Fitting a nanobody to an arginine-rich face of RecX

Arginine is an awkward residue to bind: its charged tip needs water or a polar partner, while its long stem can rest against hydrophobic groups. This largely helical site on the regulatory protein RecX, from Ectopseudomonas mendocina, is crowded with arginines, with glutamates and hydrophobic side chains in between. A binder has to cope with all of these at close range.

The RecX target: MLDNPLAVRRAAMDLLARREHGRVELTRKLRKRGAPDELIDGALDRLAEEGLLSEARYLESFVAYRARAGYGPQRIREELGQRGLARGDIDQALRDSGIDWFEQLRETWQRKYAGRLPNDARERAQQGRFLAYRGYSLDMIGRLLRGCDE

The starting nanobody (VHH): QVQLVESGGGLVQPGGSLRLSCAASGFTFSKYYMNWVRQPPGKGLEWVSAINASGNYTYYADSVEGRFTIIRDNDKKMVYLQMTSLKTEDTAVYYCARVKDDYMSDSDGTIVPEGQGTQVTVSS

Folding the sequences together gives this model.
């Protein structure tokens, strides 16, 4: 039963020992384990002061994880927003990643289409919808596929 | 292929020390939290210690805190467990393990030993 500060801290540490977590996610998991909110807040404040809970490291890890799967910044921004991270922090993490998002777009496109530029407007729209779904901006997609107009 | 190879176990008297080693290959070692787990005779797996990807945060089970130290070397792709003040209760097969990350699910993550382990026996 998670009814005292030490028990709540230990439950939080078990989760943090596995991977980085955001505060919202960790709070939700501790609630599911029966911890009262006031004990959760106290434990997580302490863990954040100690550096064991870090939303900055969580953001960095999440961005790297999704980028490796071929997702672009618009998709990642939406996913992190749904996880309760602040927009300014998300944008900073995307900038700090050092990822060349146009090159990521090109690699994702290369993997899916083997470098084949679209032959007509229908195929261009189809490729564009896939890349937009992956989280790349219409401006970037247009720059990538512009060669097909020739 | 992922490989984790544990070594450094042995027979030691209570109060003694041992250093376990784990050699990793087949994955991007520096991106993973690494763990030690152990299986005492006739019991299930018990979590012992964890270290984050960069090596600057460490985590210990209550039963070993103050006695065990987890260390990693990302250049050599090695994880170590320095054990001191050993007790008979520390007798177990020790495994290093990585956590399978899944930031997209609600699961807590699964610690999966992938090697053969190394036997530690603490006996007089």
């Amino acid at each position: 039963m998670l009814d005292n500060p030490l028990a709540v801290r230990r439950a939080a540490m078990d989760l943090l020992a596995r991977r980085e977590h955001g505060r919202v996610e960790l709070t939700r998991k501790l609630r599911k384990r029966g911890a009262p909110d006031e004990l959760i807040d106290g434990a997580l404040d302490r863990l954040a002061e100690e550096g064991l809970l870090s939303e900055a490291r969580y953001l960095e890890s999440f961005v790297a994880y999704r980028a490796r799967a071929g997702y672009g910044p618009q998709r990642i921004r939406e996913e992190l927003g749904q996880r309760g991270l602040a927009r300014g922090d998300i944008d900073q993490a995307l900038r700090d990643s050092g990822i060349d998002w146009f090159e990521q777009l090109r690699e994702t496109w290369q993997r899916k289409y083997a470098g084949r530029l679209p032959n007509d407007a229908r195929e261009r729209a189809q490729q564009g919808r896939f890349l937009a779904y992956r989280g790349y901006s219409l401006d970037m997609i247009g720059r990538l596929l512009r060669g097909c107009d020739e | 292929q992922v490989q984790l190879v544990e070594s450094g176990g042995g027979l030691v008297q209570p109060g003694g020390s041992l250093r376990l080693s784990c050699a990793a290959s087949g994955f991007t070692f520096s991106k993973y939290y690494m763990n030690w787990v152990r299986q005492p005779p006739g019991k299930g797996l018990e979590w012992v210690s964890a270290i984050n990807a960069s090596g600057n945060y460490t985590y210990y089970a209550d039963s070993v805190e103050g006695r065990f130290t987890i260390i990693r070397d990302n250049d050599k792709k090695m994880v170590y467990l320095q054990m001191t003040s050993l007790k008979t209760e520390d007798t177990a097969v020790y495994y290093c393990a990585r956590v399978k990350d899944d930031y997209m699910s609600d699961s807590d993550g699964t610690i999966v030993p992938e090697g053969q382990g190394t036997q530690v026996t603490v006996s007089s």

The structures and changes in binding described here all come from computation, not experiment. Residues are numbered sequentially along each chain, not by an antibody scheme. Each round makes one or two swaps in the nanobody and ranks the variant against the parent sequence, meaning the best design so far.

1. Y to L at position 57 comes with D to Y at position 102. Predicted affinity falls, and both swaps are dropped. In the parent sequence, binder Y57 lies against target G51, L52 and R57 and hydrogen-bonds to the G51 backbone, while binder D102 only grazes RecX. The variant cannot be placed reliably on the target, so its contacts offer no explanation.

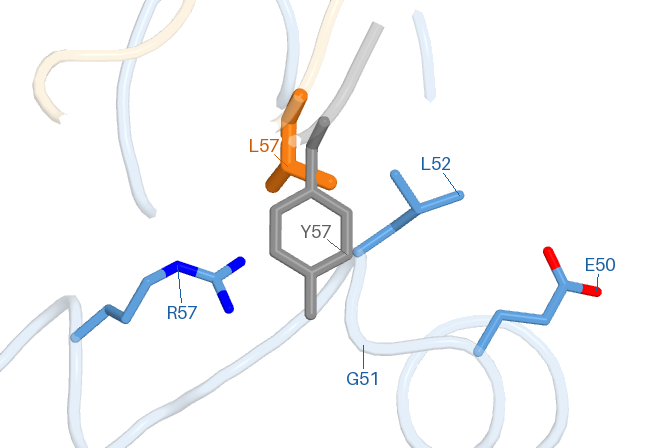
Y to L at position 57, with the old side chain gray, the new one orange, and target E50, G51, L52 and R57 blue. The close-ups each come from a single predicted structure, whose polar contacts are dashed; the text counts only contacts that most of the models share.

2. With D to P at position 101, predicted affinity rises sharply, and the variant becomes the parent sequence. Both residues merely brush target R18, R19 and Y65. Nearby, binder D102 gains a backbone hydrogen bond to target R19 and binder Y103 bonds to the backbone of target E20, though binder Y33 and Y57 give up some contacts. The benefit may be indirect, with the loop settling better without the aspartate.

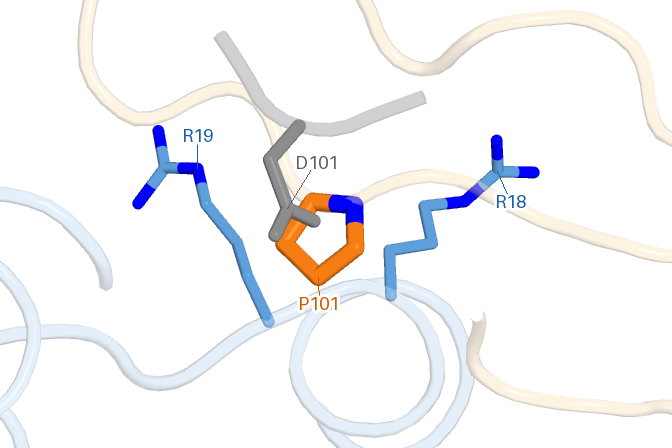
D to P at position 101, beside target R18 and R19.

3. Y to V at position 57 and V to Q at position 99 together give a slightly better predicted binder, and both are kept. The new valine still touches target R57, without the tyrosine's hydrogen bond, and the glutamine takes over the contact with target R18. Binder Y59 adds a hydrogen bond to the backbone of target L16. Neither swap can be credited alone.

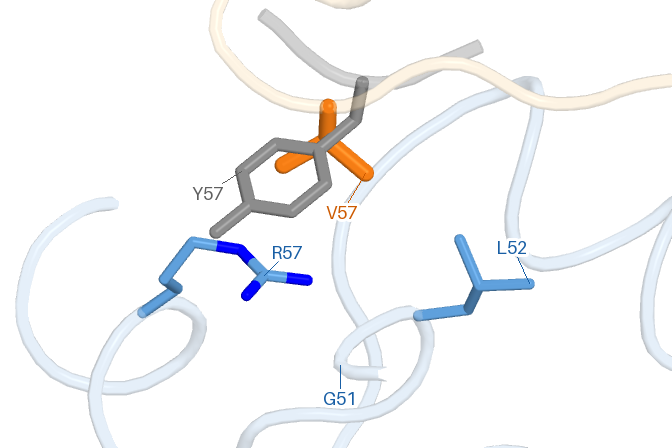
Y to V at position 57, with target G51, L52 and R57.

4. Pairing A to I at position 50 with D to R at position 102 is expected to reduce affinity greatly, so the parent sequence stands. There, binder A50 sits against target A17, and binder D102 hydrogen-bonds to target R19 and Y65. The variant has no dependable binding geometry. Crowding by isoleucine and repulsion between arginines are both plausible causes.

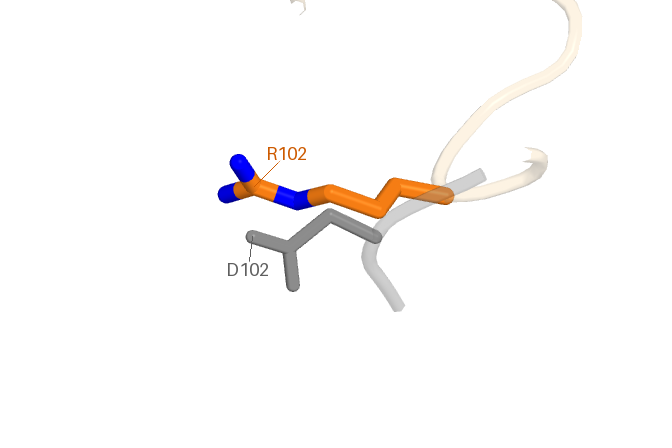
D to R at position 102, with the old binder laid onto the new pose and no target residue near enough to draw.

5. Y to M at position 103 makes a poorer predicted binder and is set aside. The tyrosine nestles among target R19, E20, Y58, S61, F62 and Y65, hydrogen-bonding to the E20 backbone. Methionine reaches most of the same neighbours but loses E20 entirely, and binder D108 loses its salt bridge to target R33. A flexible chain seems a poor substitute for a ring with a polar tip.

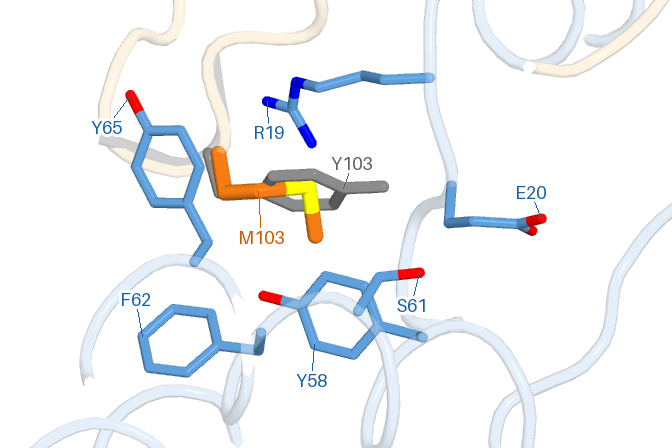
Y to M at position 103, among target R19, E20, Y58, S61, F62 and Y65.

6. This round combines Y to H at position 33 with D to S at position 102. Predicted affinity falls steeply, and neither is kept. Binder Y33 normally covers target A17, R18 and R19 and bonds to the E20 backbone, while binder D102 links target R19 and Y65. Both swaps may disturb the hold on the same stretch of RecX, but the modelled complex is too uncertain to show how.

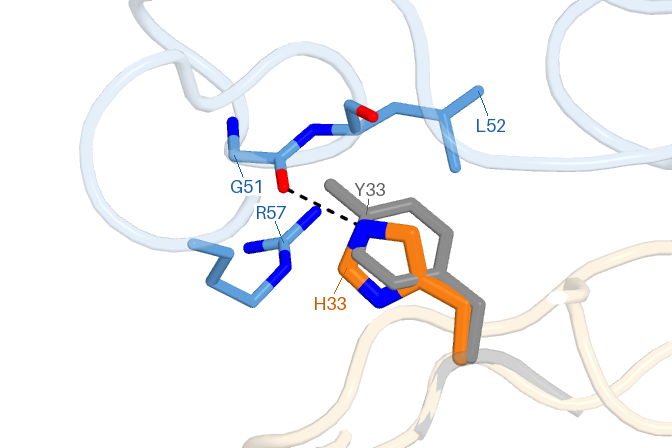
Y to H at position 33, with the old binder laid onto the new pose and target G51, L52 and R57 drawn.

7. M to D at position 104 yields a far poorer predicted binder, so methionine stays. It rests on target F62 and R66, whereas aspartate forms a salt bridge with R66 and leaves F62. Binder A50 and V57 also lose their contacts. The new charge pair apparently does not repay the lost hydrophobic packing and the cost of taking a carboxylate out of water.

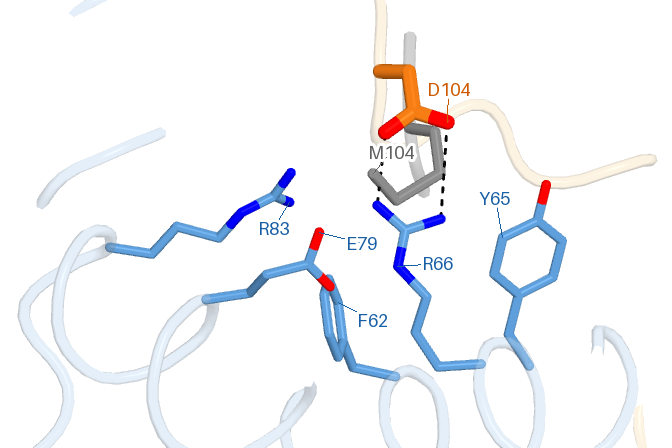
M to D at position 104, near target F62, Y65, R66, E79 and R83.

8. After Y to F at position 103, predicted affinity probably falls, and tyrosine is retained. Phenylalanine touches the same target residues but lacks the hydroxyl that bonds to the backbone of target E20. Binder A50 also slips off target A17. This suggests, tentatively, that the hydroxyl contributes something beyond the ring.

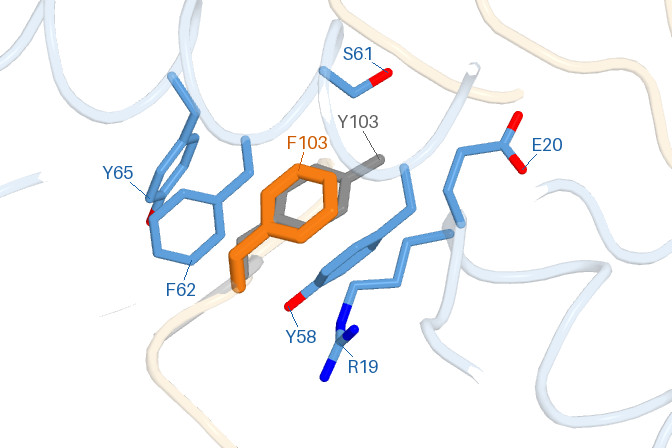
Y to F at position 103, surrounded by target R19, E20, Y58, S61, F62 and Y65.

9. K to D at position 31 is expected to enhance affinity and joins the parent sequence. The lysine holds its positive charge close to target R68, which is also positive. Aspartate makes no lasting contact with RecX, so the likely benefit is relief from repulsion. A swap can help without adding a bond.

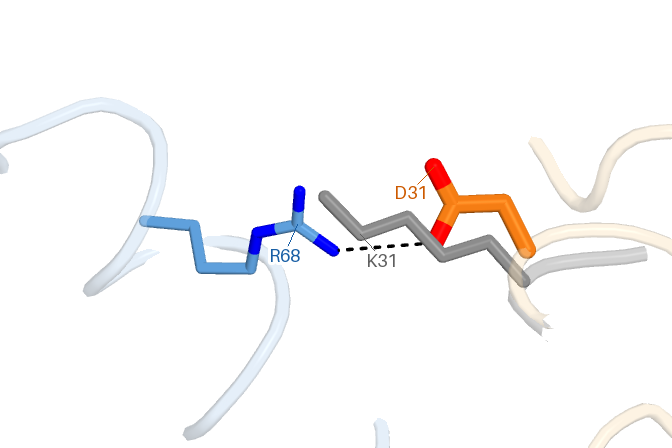
K to D at position 31, with target R68.

10. Predicted affinity falls with M to G at position 104, and the swap is discarded. Having no side chain, glycine gives up the packing against target F62 and R66 and only skims Y65 and R66. Some contacts form elsewhere, but binder E65 also approaches the like-charged target E50. As with aspartate, the missing hydrophobic bulk is a likely cause.

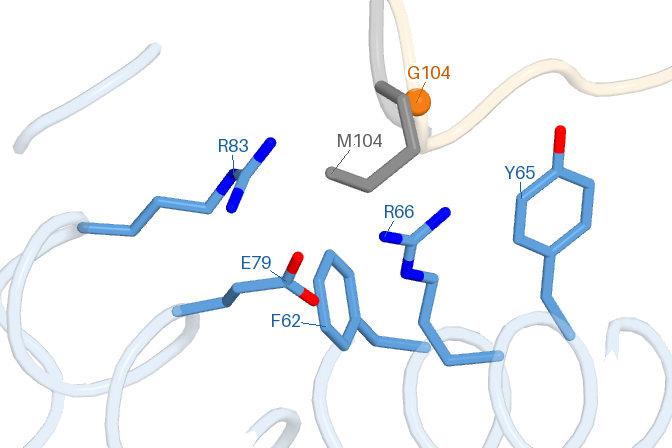
M to G at position 104, with target F62, Y65, R66, E79 and R83.

11. Q to Y at position 99 is joined by D to E at position 106. Predicted affinity rises slightly, and both carry forward. Tyrosine keeps the contact with target R18. The longer glutamate preserves the salt bridge to target R28, makes a backbone hydrogen bond to target K29, and avoids the aspartate's close approach to negatively charged target E25. That may ease repulsion, although either swap could be responsible.

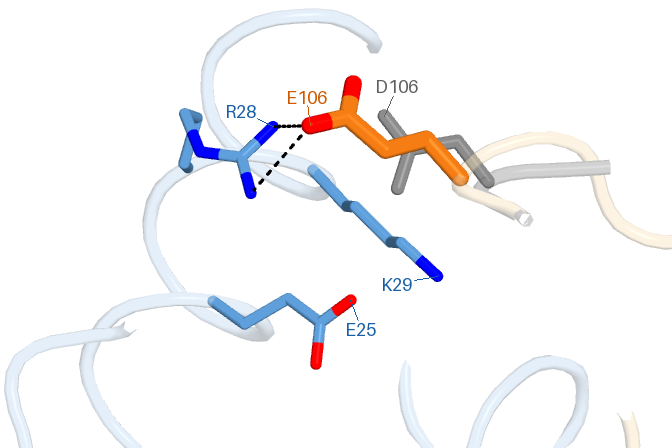
D to E at position 106, beside target E25, R28 and K29.

12. V to T at position 57 plus Y to W at position 103 gives a much poorer predicted binder, leaving the parent sequence unchanged. Threonine adds contact with target L52 and a hydrogen bond to target R57. Tryptophan still bonds to the backbone of target E20 but no longer packs against that residue, and binder I111 leaves target R18. These modest shifts hardly explain so large a drop, though the bigger ring may strain the fit.

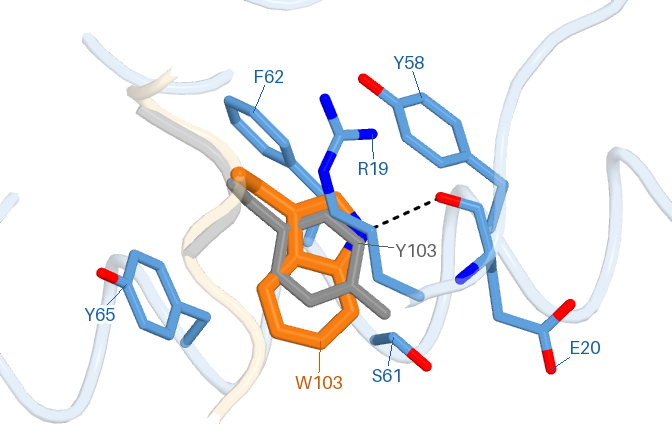
Y to W at position 103, amid target R19, E20, Y58, S61, F62 and Y65.

13. P to Q at position 101 leaves predicted affinity about level, and proline stays. Glutamine replaces proline's glancing contacts with a hydrogen bond to the backbone of target R18 and packing against target R19, while binder A50 loses target A17. Since such different residues serve about equally, the gain in round 2 may owe more to removing aspartate than to proline's rigidity.

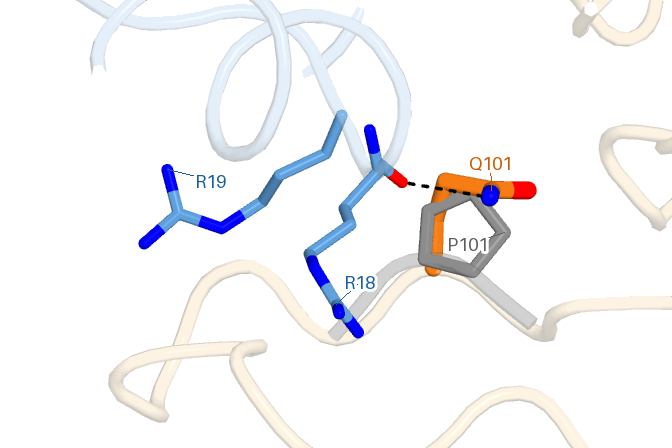
P to Q at position 101, next to target R18 and R19.

14. Together, D to N at position 102 and M to D at position 104 are expected to reduce affinity, and neither is adopted. Asparagine preserves the hydrogen bonds to target R19 and Y65. The new aspartate engages target Y65 and R66 but abandons F62. That makes position 104 the likelier culprit, though asparagine's own effect is not isolated.

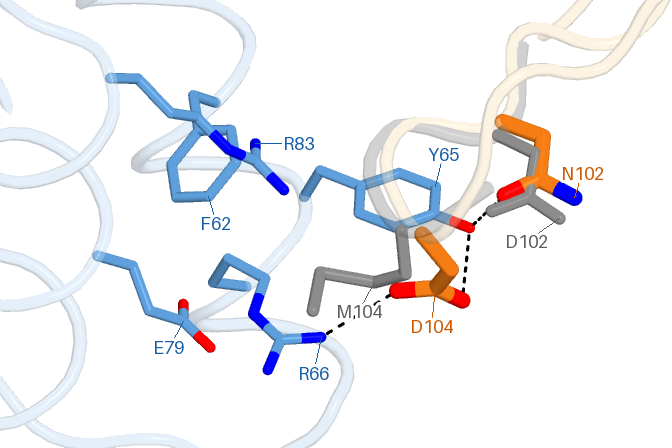
M to D at position 104 and D to N at position 102, with target F62, Y65, R66, E79 and R83.

15. M to D at position 104 is now made alone in the current parent sequence. Predicted affinity falls, so methionine remains. Aspartate hydrogen-bonds to target Y65 and pairs with target R66, yet once more loses the F62 contact. This swap is enough to produce a decline without any change at position 102.

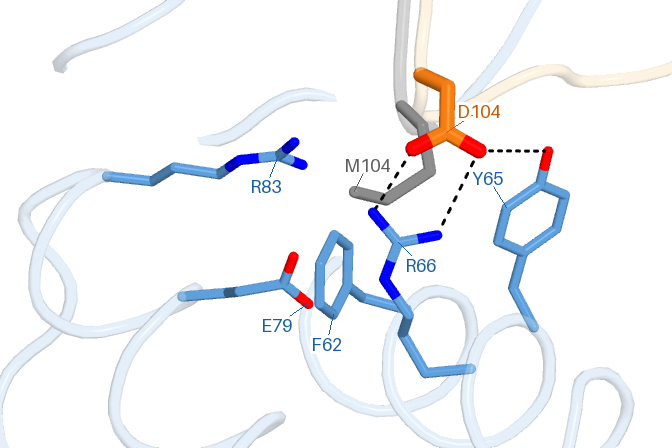
M to D at position 104, shown with target F62, Y65, R66, E79 and R83.

16. Y to I at position 33 accompanies E to D at position 106. The result is a poorer predicted binder, and both are dropped. Isoleucine touches only target R18, losing the tyrosine's reach across A17, R19 and E20. Aspartate forms salt bridges with target R28 and K29 but again sits near target E25. Lost coverage and renewed repulsion could both contribute.

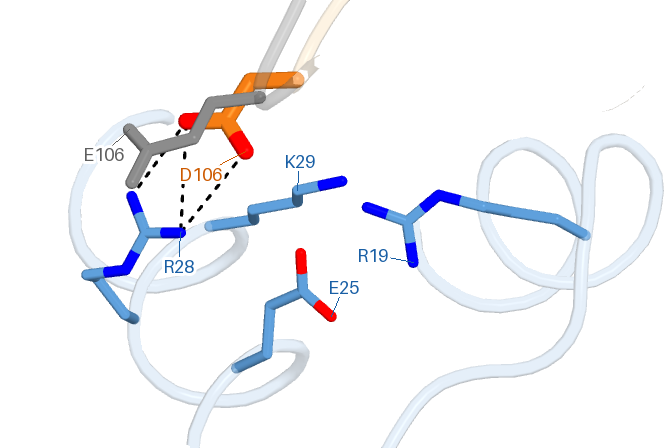
E to D at position 106, among target R19, E25, R28 and K29.

The best design overall is the variant from round 11: QVQLVESGGGLVQPGGSLRLSCAASGFTFSDYYMNWVRQPPGKGLEWVSAINASGNVTYYADSVEGRFTIIRDNDKKMVYLQMTSLKTEDTAVYYCARYKPDYMSESDGTIVPEGQGTQVTVSS

It differs from the start by K to D at position 31, Y to V at position 57, V to Y at position 99, D to P at position 101 and D to E at position 106. Its predicted affinity is far higher, and its interface is modelled with confidence.

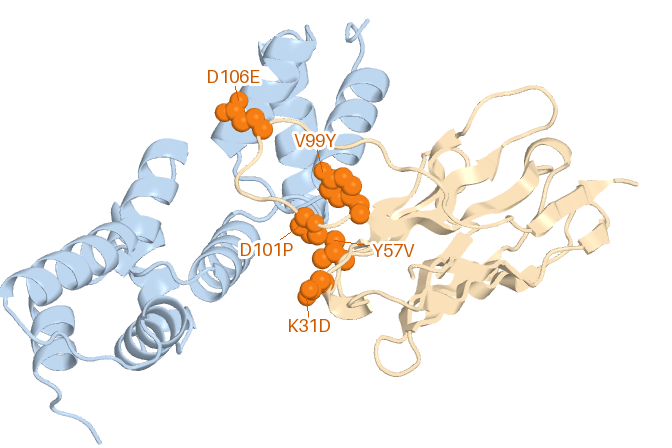
The whole final complex, with RecX pale blue, the nanobody pale orange, and side chains that differ from the start as orange spheres.

Against this face of RecX, the predictions favor aromatic and hydrophobic contacts supported by well-placed acids. Binder Y33, W47, A50 and Y59 gather around target A17, and binder Y99 and I111 lie against target R18. Tyrosine is the preferred residue at position 103, where it offers both a ring and a hydrogen bond to the backbone of target E20. Position 104 does best with a hydrophobic side chain, here methionine, that reaches target F62.

Among the acids, binder D62, E106 and D108 pair with target R10, R28 and K29 respectively. Aspartate or asparagine at position 102 maintains the bonds to target R19 and Y65. Other replacements there, like those at positions 33 and 50, appear only in double swaps that lower predicted affinity, so they warrant caution without being individually to blame.

The predictions also favor an uncharged residue such as proline or glutamine at position 101, and argue against a positive charge at position 31 or aspartate or glycine at position 104. Even on a surface this rich in arginine, trading a hydrophobic contact for a salt bridge can reduce predicted affinity.